Engineer: This site asks a binder to satisfy the polar backbone of an exposed strand while also covering greasy side chains nearby. The target is a bacterial PilZ domain-containing protein: MSYKRQTIRLVIERHGELRRRGRTVACTVVDLSETGVRVRAGSAFTVGEELQLTCHLAKNRLLECTVEVTHATASSFGARITDISPEHLTQLKQFIDDLIAMNFPTA

The starting binder is a nanobody, numbered sequentially along its chain: QVQLQESGGGLVQPGGSLRLSCAASGTTLSDRAVGWYRQAPGKERELVASINRISIKLYAESVEGRFTISRDNVKNTLYLQMNSLKPEDTAMYYCRDYDSNSWGQGTQVTVSS

Structure prediction before any mutation:
Amino acid sequence: MSYKRQTIRLVIERHGELRRRGRTVACTVVDLSETGVRVRAGSAFTVGEELQLTCHLAKNRLLECTVEVTHATASSFGARITDISPEHLTQLKQFIDDLIAMNFPTA
Amino acid sequence: QVQLQESGGGLVQPGGSLRLSCAASGTTLSDRAVGWYRQAPGKERELVASINRISIKLYAESVEGRFTISRDNVKNTLYLQMNSLKPEDTAMYYCRDYDSNSWGQGTQVTVSS
Repeated sequence: MSYKRQTIRLVIERHGELRRRGRTVACTVVDLSETGVRVRAGSAFTVGEELQLTCHLAKNRLLECTVEVTHATASSFGARITDISPEHLTQLKQFIDDLIAMNFPTA
Repeated sequence: QVQLQESGGGLVQPGGSLRLSCAASGTTLSDRAVGWYRQAPGKERELVASINRISIKLYAESVEGRFTISRDNVKNTLYLQMNSLKPEDTAMYYCRDYDSNSWGQGTQVTVSS
């Protein structure tokens, strides 16, 4: 286990879509990190389910990945990212870094 | 001049809760980025949670789901609600104002059975 870099969870609200068995369900990503997401959706999901997530982080920044539900309530779930392209991972990392830099200046 | 005063630390059993407070004078916390850091003996100071003027929030992954940062603009006070405390949360907790790079004196949190 390496802890040379601290992983940061960013609390946001961004619109997204989940694909399950060829059906699309609208959702809101309510927090995210390089390894996981928390999602609010209008339907229930089961722990262990794999879903395709698409989320527009910013005008020109797309998150597309596979997630696995790790815990769930009636209207939300937490999930880990299990598959993501290098391109989309780069977009995710840059989004997090840019948002931190813009909103938490170092004096 | 910005002054920050932490309080609310103490000794608590694993699984317990504490609420830390950081009272500010010489500034208005709603106008800036502020946050909580912690430092255990022999370790580097690390981010716990931060909030900026438009309420964008960050958390260290290690406190996910257990800690909540908030502020009360009327009282000019920053809070950290800490639930489900673990021995590894034992540290001196510091309040930081990012804009002036000011720090409080710290409040000790000790989680021990």

How do they meet?

Analyst: Every structure and outcome here is computed, with no experiment to confirm it. Binder K57, Y59 and E61 make backbone hydrogen bonds with target V11, R9 and T7, respectively. Binder A33, S50, N52, L58 and Y98 gather around target F104, while binder I56 rests against the target's helical L99 and N103. Each step starts from the current lead, and its swaps carry forward only if they improve on it.

Engineer: Is there any binding penalty from N to S at position 52 with K to I at position 57?

Analyst: None; the prediction is a bonus, and this becomes the current lead. Both lie in CDR2. Serine still touches target N103 and F104, though asparagine's hydrogen bond to N103 is absent. Isoleucine keeps lysine's backbone bond and packing with target V11. This step alone cannot divide the credit.

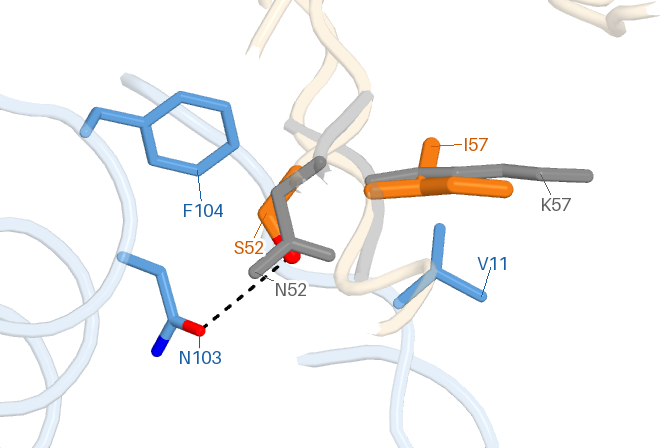
N to S at position 52 and K to I at position 57, with old side chains gray, new ones orange, and target V11, N103 and F104 blue. Each close-up shows one of several predicted models, with close polar atoms joined by dashes; the discussion ignores those that don't recur across predictions.

Engineer: How does Y to F at position 98 rank against the current lead?

Analyst: Level in predicted binding, so tyrosine stays. Either ring at this CDR3 position lies against target F104 and P105, suggesting that the hydroxyl adds little.

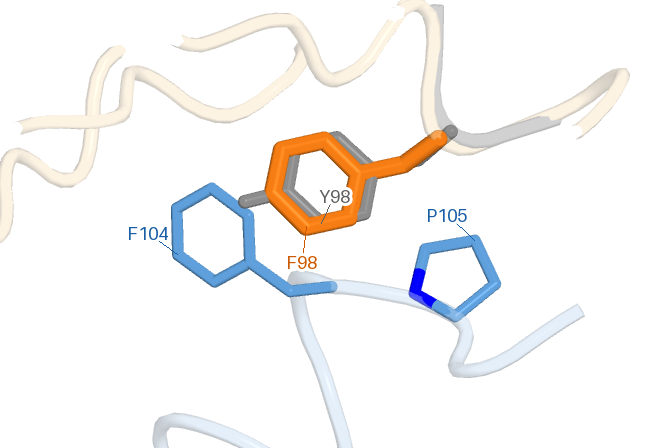
Y to F at position 98, beside target F104 and P105.

Engineer: Does S to K at position 52 strengthen the binder's hold?

Analyst: No, predicted binding gets far weaker. Lysine still meets target N103 and F104, but binder I56 loses target L99 and touches F104 instead. The long, charged side chain may crowd this patch and displace its neighbour.

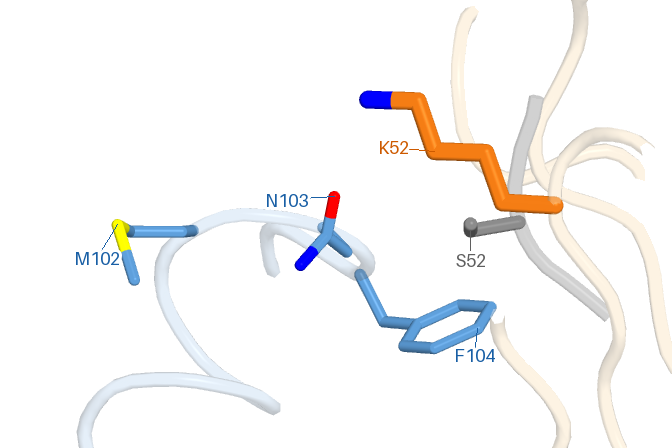
S to K at position 52, with target M102, N103 and F104.

Engineer: How does I to W at position 56 change affinity?

Analyst: It probably lowers it greatly, going by the prediction. Isoleucine in this CDR2 position fits against target L99 and N103, whereas the tryptophan variant has no reliable placement. An indole may be too bulky beside the helix.

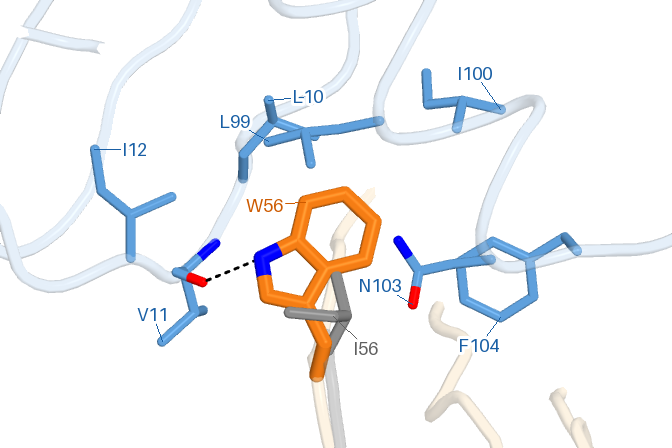
I to W at position 56, with target residues including L99, N103 and F104.

Engineer: In your view, does S to Y at position 52 with I to T at position 57 push affinity up or down?

Analyst: Far down, as modelled. The current lead touches target N103 and F104 through position 52 and target V11 through 57, but the variant's contacts are too uncertain to read. Crowding by tyrosine would fit the lysine result, though threonine may contribute.

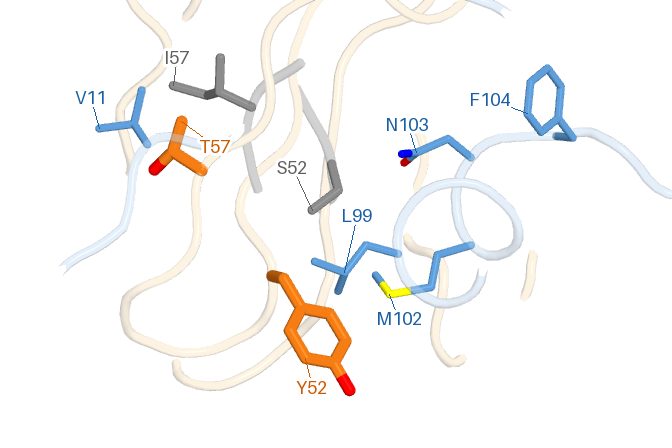
S to Y at position 52 and I to T at position 57, near target V11, N103 and F104.

Engineer: Is there a binding cost to Y to F at position 98 plus N to R at position 101?

Analyst: Yes, a penalty is predicted. These CDR3 residues keep their partners, target F104 and P105 for position 98 and target A107 for 101, while binder A60 loses target Q6. Since phenylalanine alone is neutral, arginine is the likelier cause.

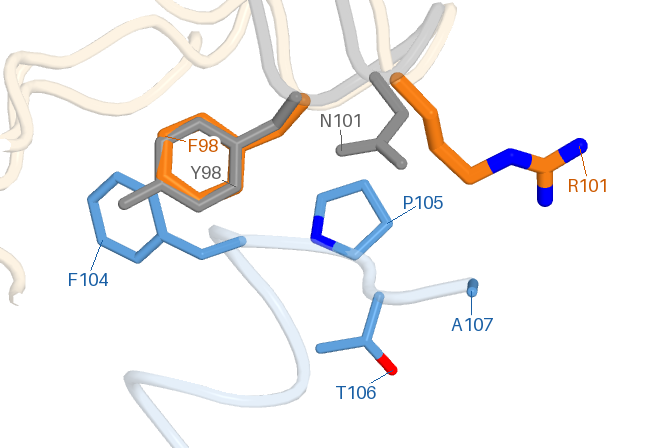
Y to F at position 98 and N to R at position 101, with target F104 through A107.

Engineer: Where does I to L at position 51 with I to H at position 56 rank?

Analyst: Far below the current lead in computed binding, with no dependable bound arrangement. Binder I51 only grazes target F104, while binder I56 covers target L99 and N103. A polar ring may suit that surface poorly, but neither swap is isolated.

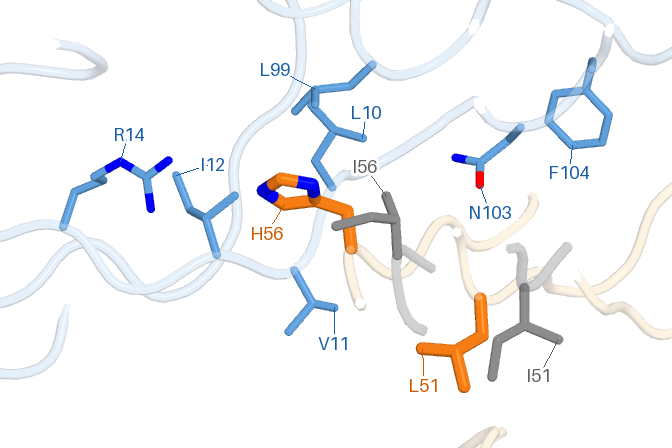
I to L at position 51 and I to H at position 56, near target L99, N103 and F104.

Engineer: Does going back from I to K at position 57 tighten binding?

Analyst: No, predicted binding stays roughly where it is, and isoleucine remains. The backbone bond and packing with target V11 persist, although binder I56 loses target N103. This points to serine 52 as the main source of the first step's gain.

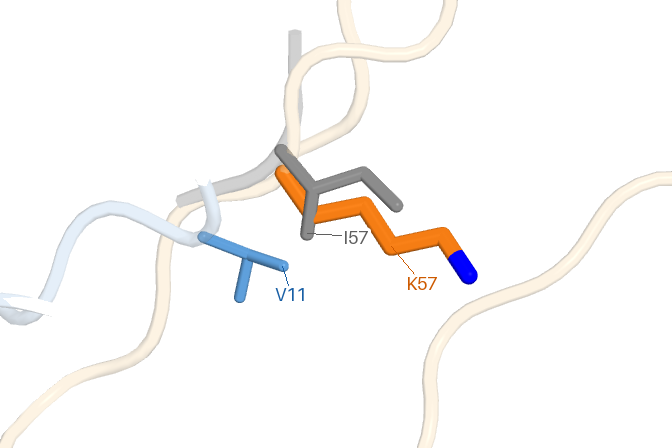
I to K at position 57, beside target V11.

Engineer: What happens to affinity with S to V at position 50, I to V at position 51 and I to D at position 54?

Analyst: It is expected to fall sharply. In the current lead's CDR2, S50 sits against target F104, while I51 and I54 merely brush target F104 and N103, respectively. The variant cannot be placed with confidence. Branching beside the target's ring or the new charge could be responsible.

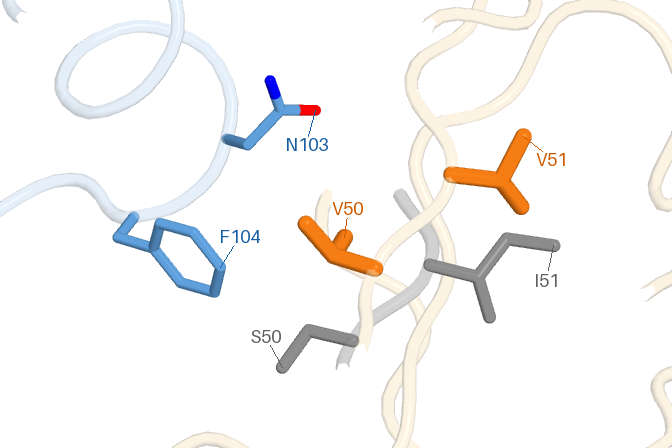
S to V at position 50 and I to V at position 51, with target N103 and F104.

Engineer: Which way would you expect S to L at position 50 with I to L at position 54 to move affinity?

Analyst: Down, by a large predicted margin. Binder S50's contact with target F104 and binder I54's glancing one with target N103 give way to an uncertain pose. Both variants that enlarge position 50 fare badly, hinting at limited room, though both also alter position 54.

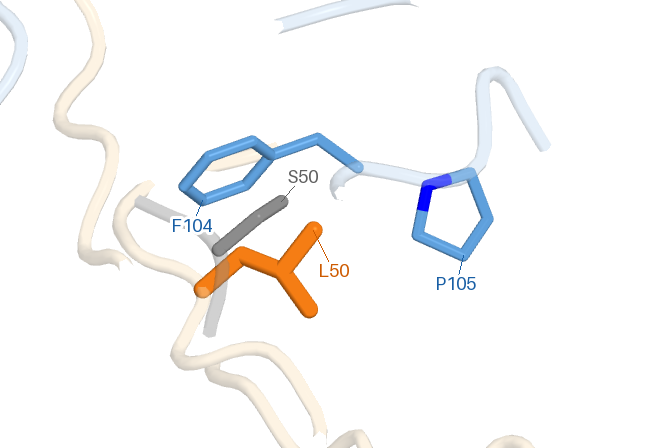
S to L at position 50, with target F104 and P105.

Engineer: Does I to L at position 56 carry a binding penalty?

Analyst: No, it brings a predicted gain, and leucine joins the current lead. It keeps contact with target N103 but loses target L99 here, so the contacts don't explain the improvement. Moving the branch farther from the backbone may ease the fit without adding bulk.

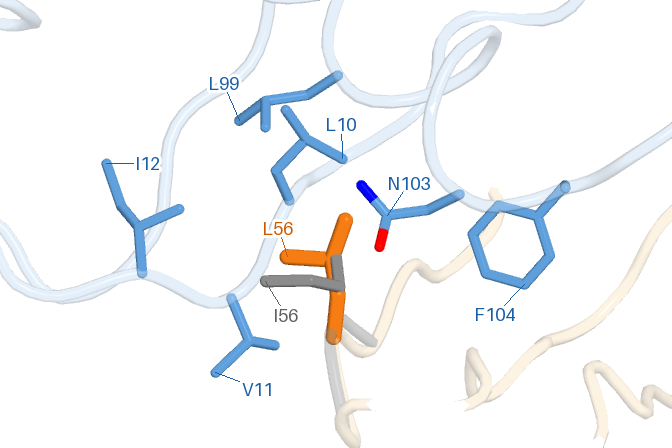
I to L at position 56, with target residues including L99, N103 and F104.

Engineer: How should S to G at position 55 be ranked?

Analyst: Level with the current lead in modelled binding, so this step isn't kept. Neither residue at this CDR2 position makes lasting contact with the target.

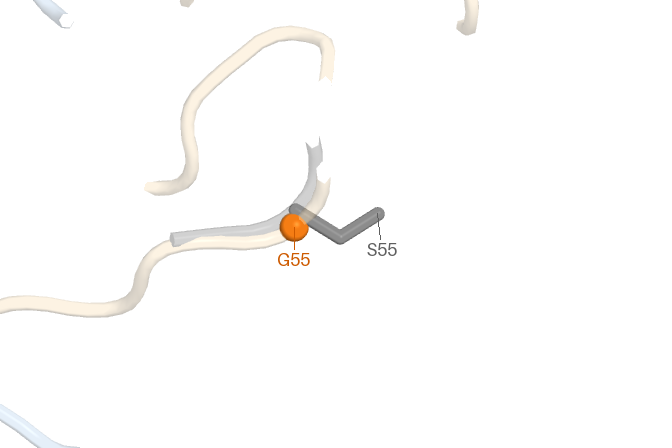
S to G at position 55, with no target residue near enough to draw.

Engineer: With leucine 56 in place, does Y to F at position 98 strengthen the hold?

Analyst: No, computed binding is about the same, and tyrosine stays. Both rings meet target F104 and P105, so the hydroxyl again looks dispensable.

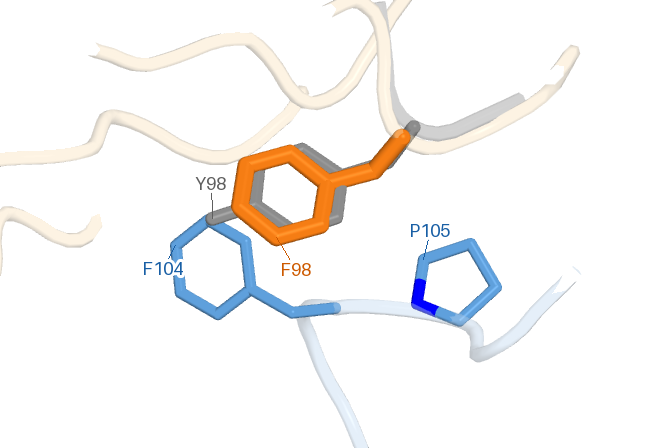
Y to F at position 98, next to target F104 and P105.

Engineer: How does I to Y at position 57 affect affinity?

Analyst: It probably lowers it, according to the prediction. The backbone bond and packing with target V11 survive. Binder L47 even gains contact with target I8, and binder E61 a hydrogen bond to target T35. The contacts don't account for the loss, and a busier interface need not be a better one.

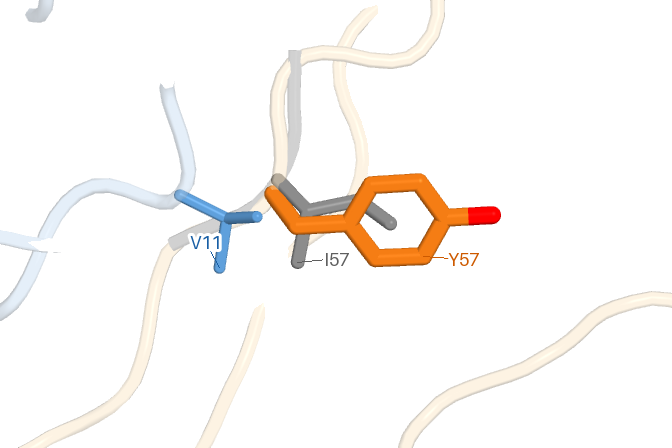
I to Y at position 57, beside target V11.

Engineer: What is your reading of A to N at position 33 with I to H at position 57: affinity up or down?

Analyst: Steeply down, in the prediction. Position 33, in CDR1, still touches target F104, and histidine keeps the backbone bond and packing with target V11. However, binder L58 loses target I100, and binder Y98 loses target P105. A larger, polar residue at 33 might unsettle this hydrophobic cluster, but histidine could share the blame.

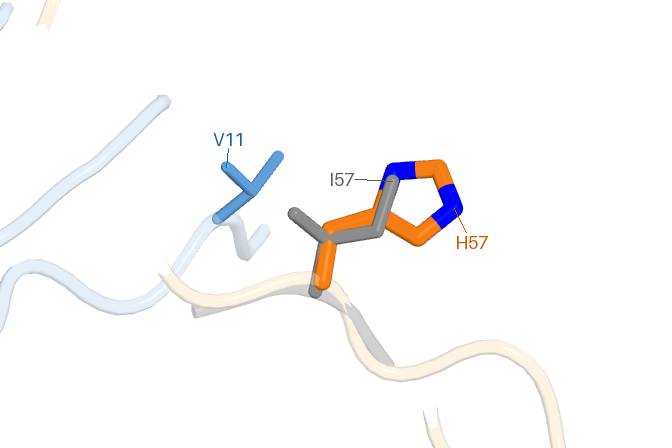
I to H at position 57, beside target V11.

Engineer: Any binding penalty from Y to L at position 98?

Analyst: Yes, the prediction shows one. Leucine keeps target P105 but no longer reaches target F104. Since phenylalanine keeps both and matches tyrosine, the reach and flat face of an aromatic ring seem to matter.

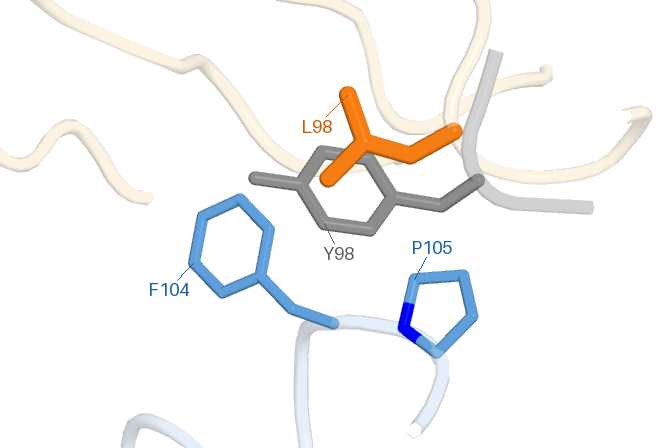
Y to L at position 98, with target F104 and P105.

Engineer: Where do you place S to G at position 55, L to A at position 58 and D to N at position 99 together?

Analyst: Above the current lead in predicted binding, so all three are kept. In CDR2, leucine 58 nestles against target I8, L10, I100 and F104, whereas alanine only skims I8, R9, L10 and F104. Binder E61 also loses its packing against target R9. Position 55 still has no stable contact, and position 99, in CDR3, just brushes target P105 either way.

Those contacts don't explain a gain. Glycine alone is neutral, so relief of crowding at 58 or removal of charge at 99 may help, but their effects can't be separated.

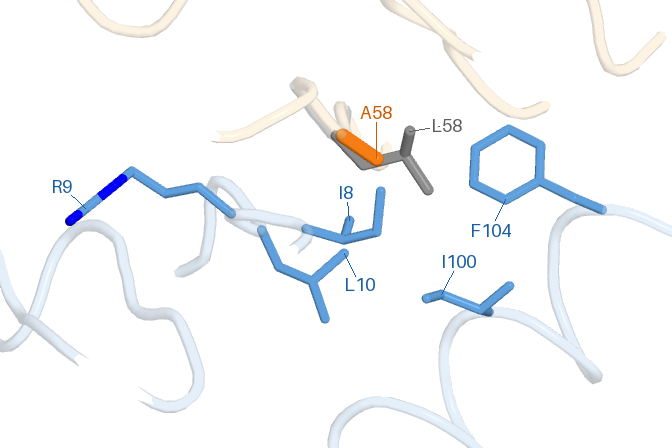
L to A at position 58, with target I8, R9, L10, I100 and F104.

Engineer: Which design is best overall?

Analyst: That one, which is predicted to bind far better than the start: QVQLQESGGGLVQPGGSLRLSCAASGTTLSDRAVGWYRQAPGKERELVASISRIGLIAYAESVEGRFTISRDNVKNTLYLQMNSLKPEDTAMYYCRDYNSNSWGQGTQVTVSS

It carries the new residues S52, G55, L56, I57, A58 and N99. In its confidently modelled interface, binder S52 hydrogen-bonds to target N103 and binder L56 touches target L99, so those earlier losses aren't fixed properties of the swaps. Binder E61 forms a salt bridge with target R9, while binder E64 sits near the like charge of target D31.

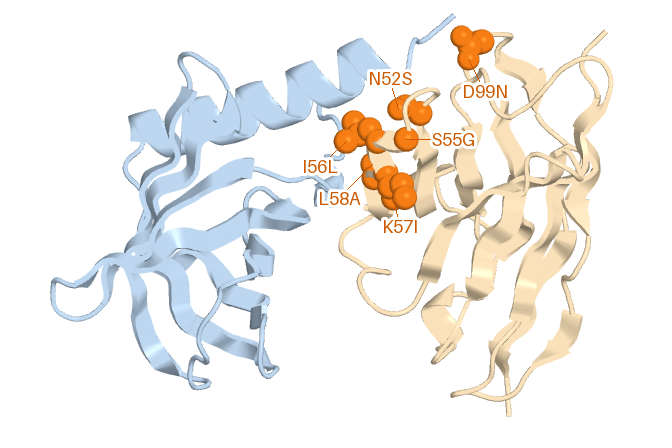
The whole final complex, with the target pale blue, the binder pale orange and side chains that differ from the start as orange spheres.

Engineer: So what does this target want from a binder?

Analyst: The predictions favor backbone pairing from binder positions 57, 59 and 61 to target V11, R9 and T7, together with a close fit around target N103 and F104. Position 57 accepts isoleucine or lysine but does worse with tyrosine. Around the target's ring, the favored design keeps small residues, alanine at 33 and serine at 50 and 52, with an aromatic at 98. Leucine is preferred at 56, against the helix, and alanine suffices at 58, at least alongside its companion swaps.

The predictions argue against lysine at 52, tryptophan at 56 and leucine at 98. Enlarging 33 or 50 also looks risky, though that evidence comes only from combined swaps.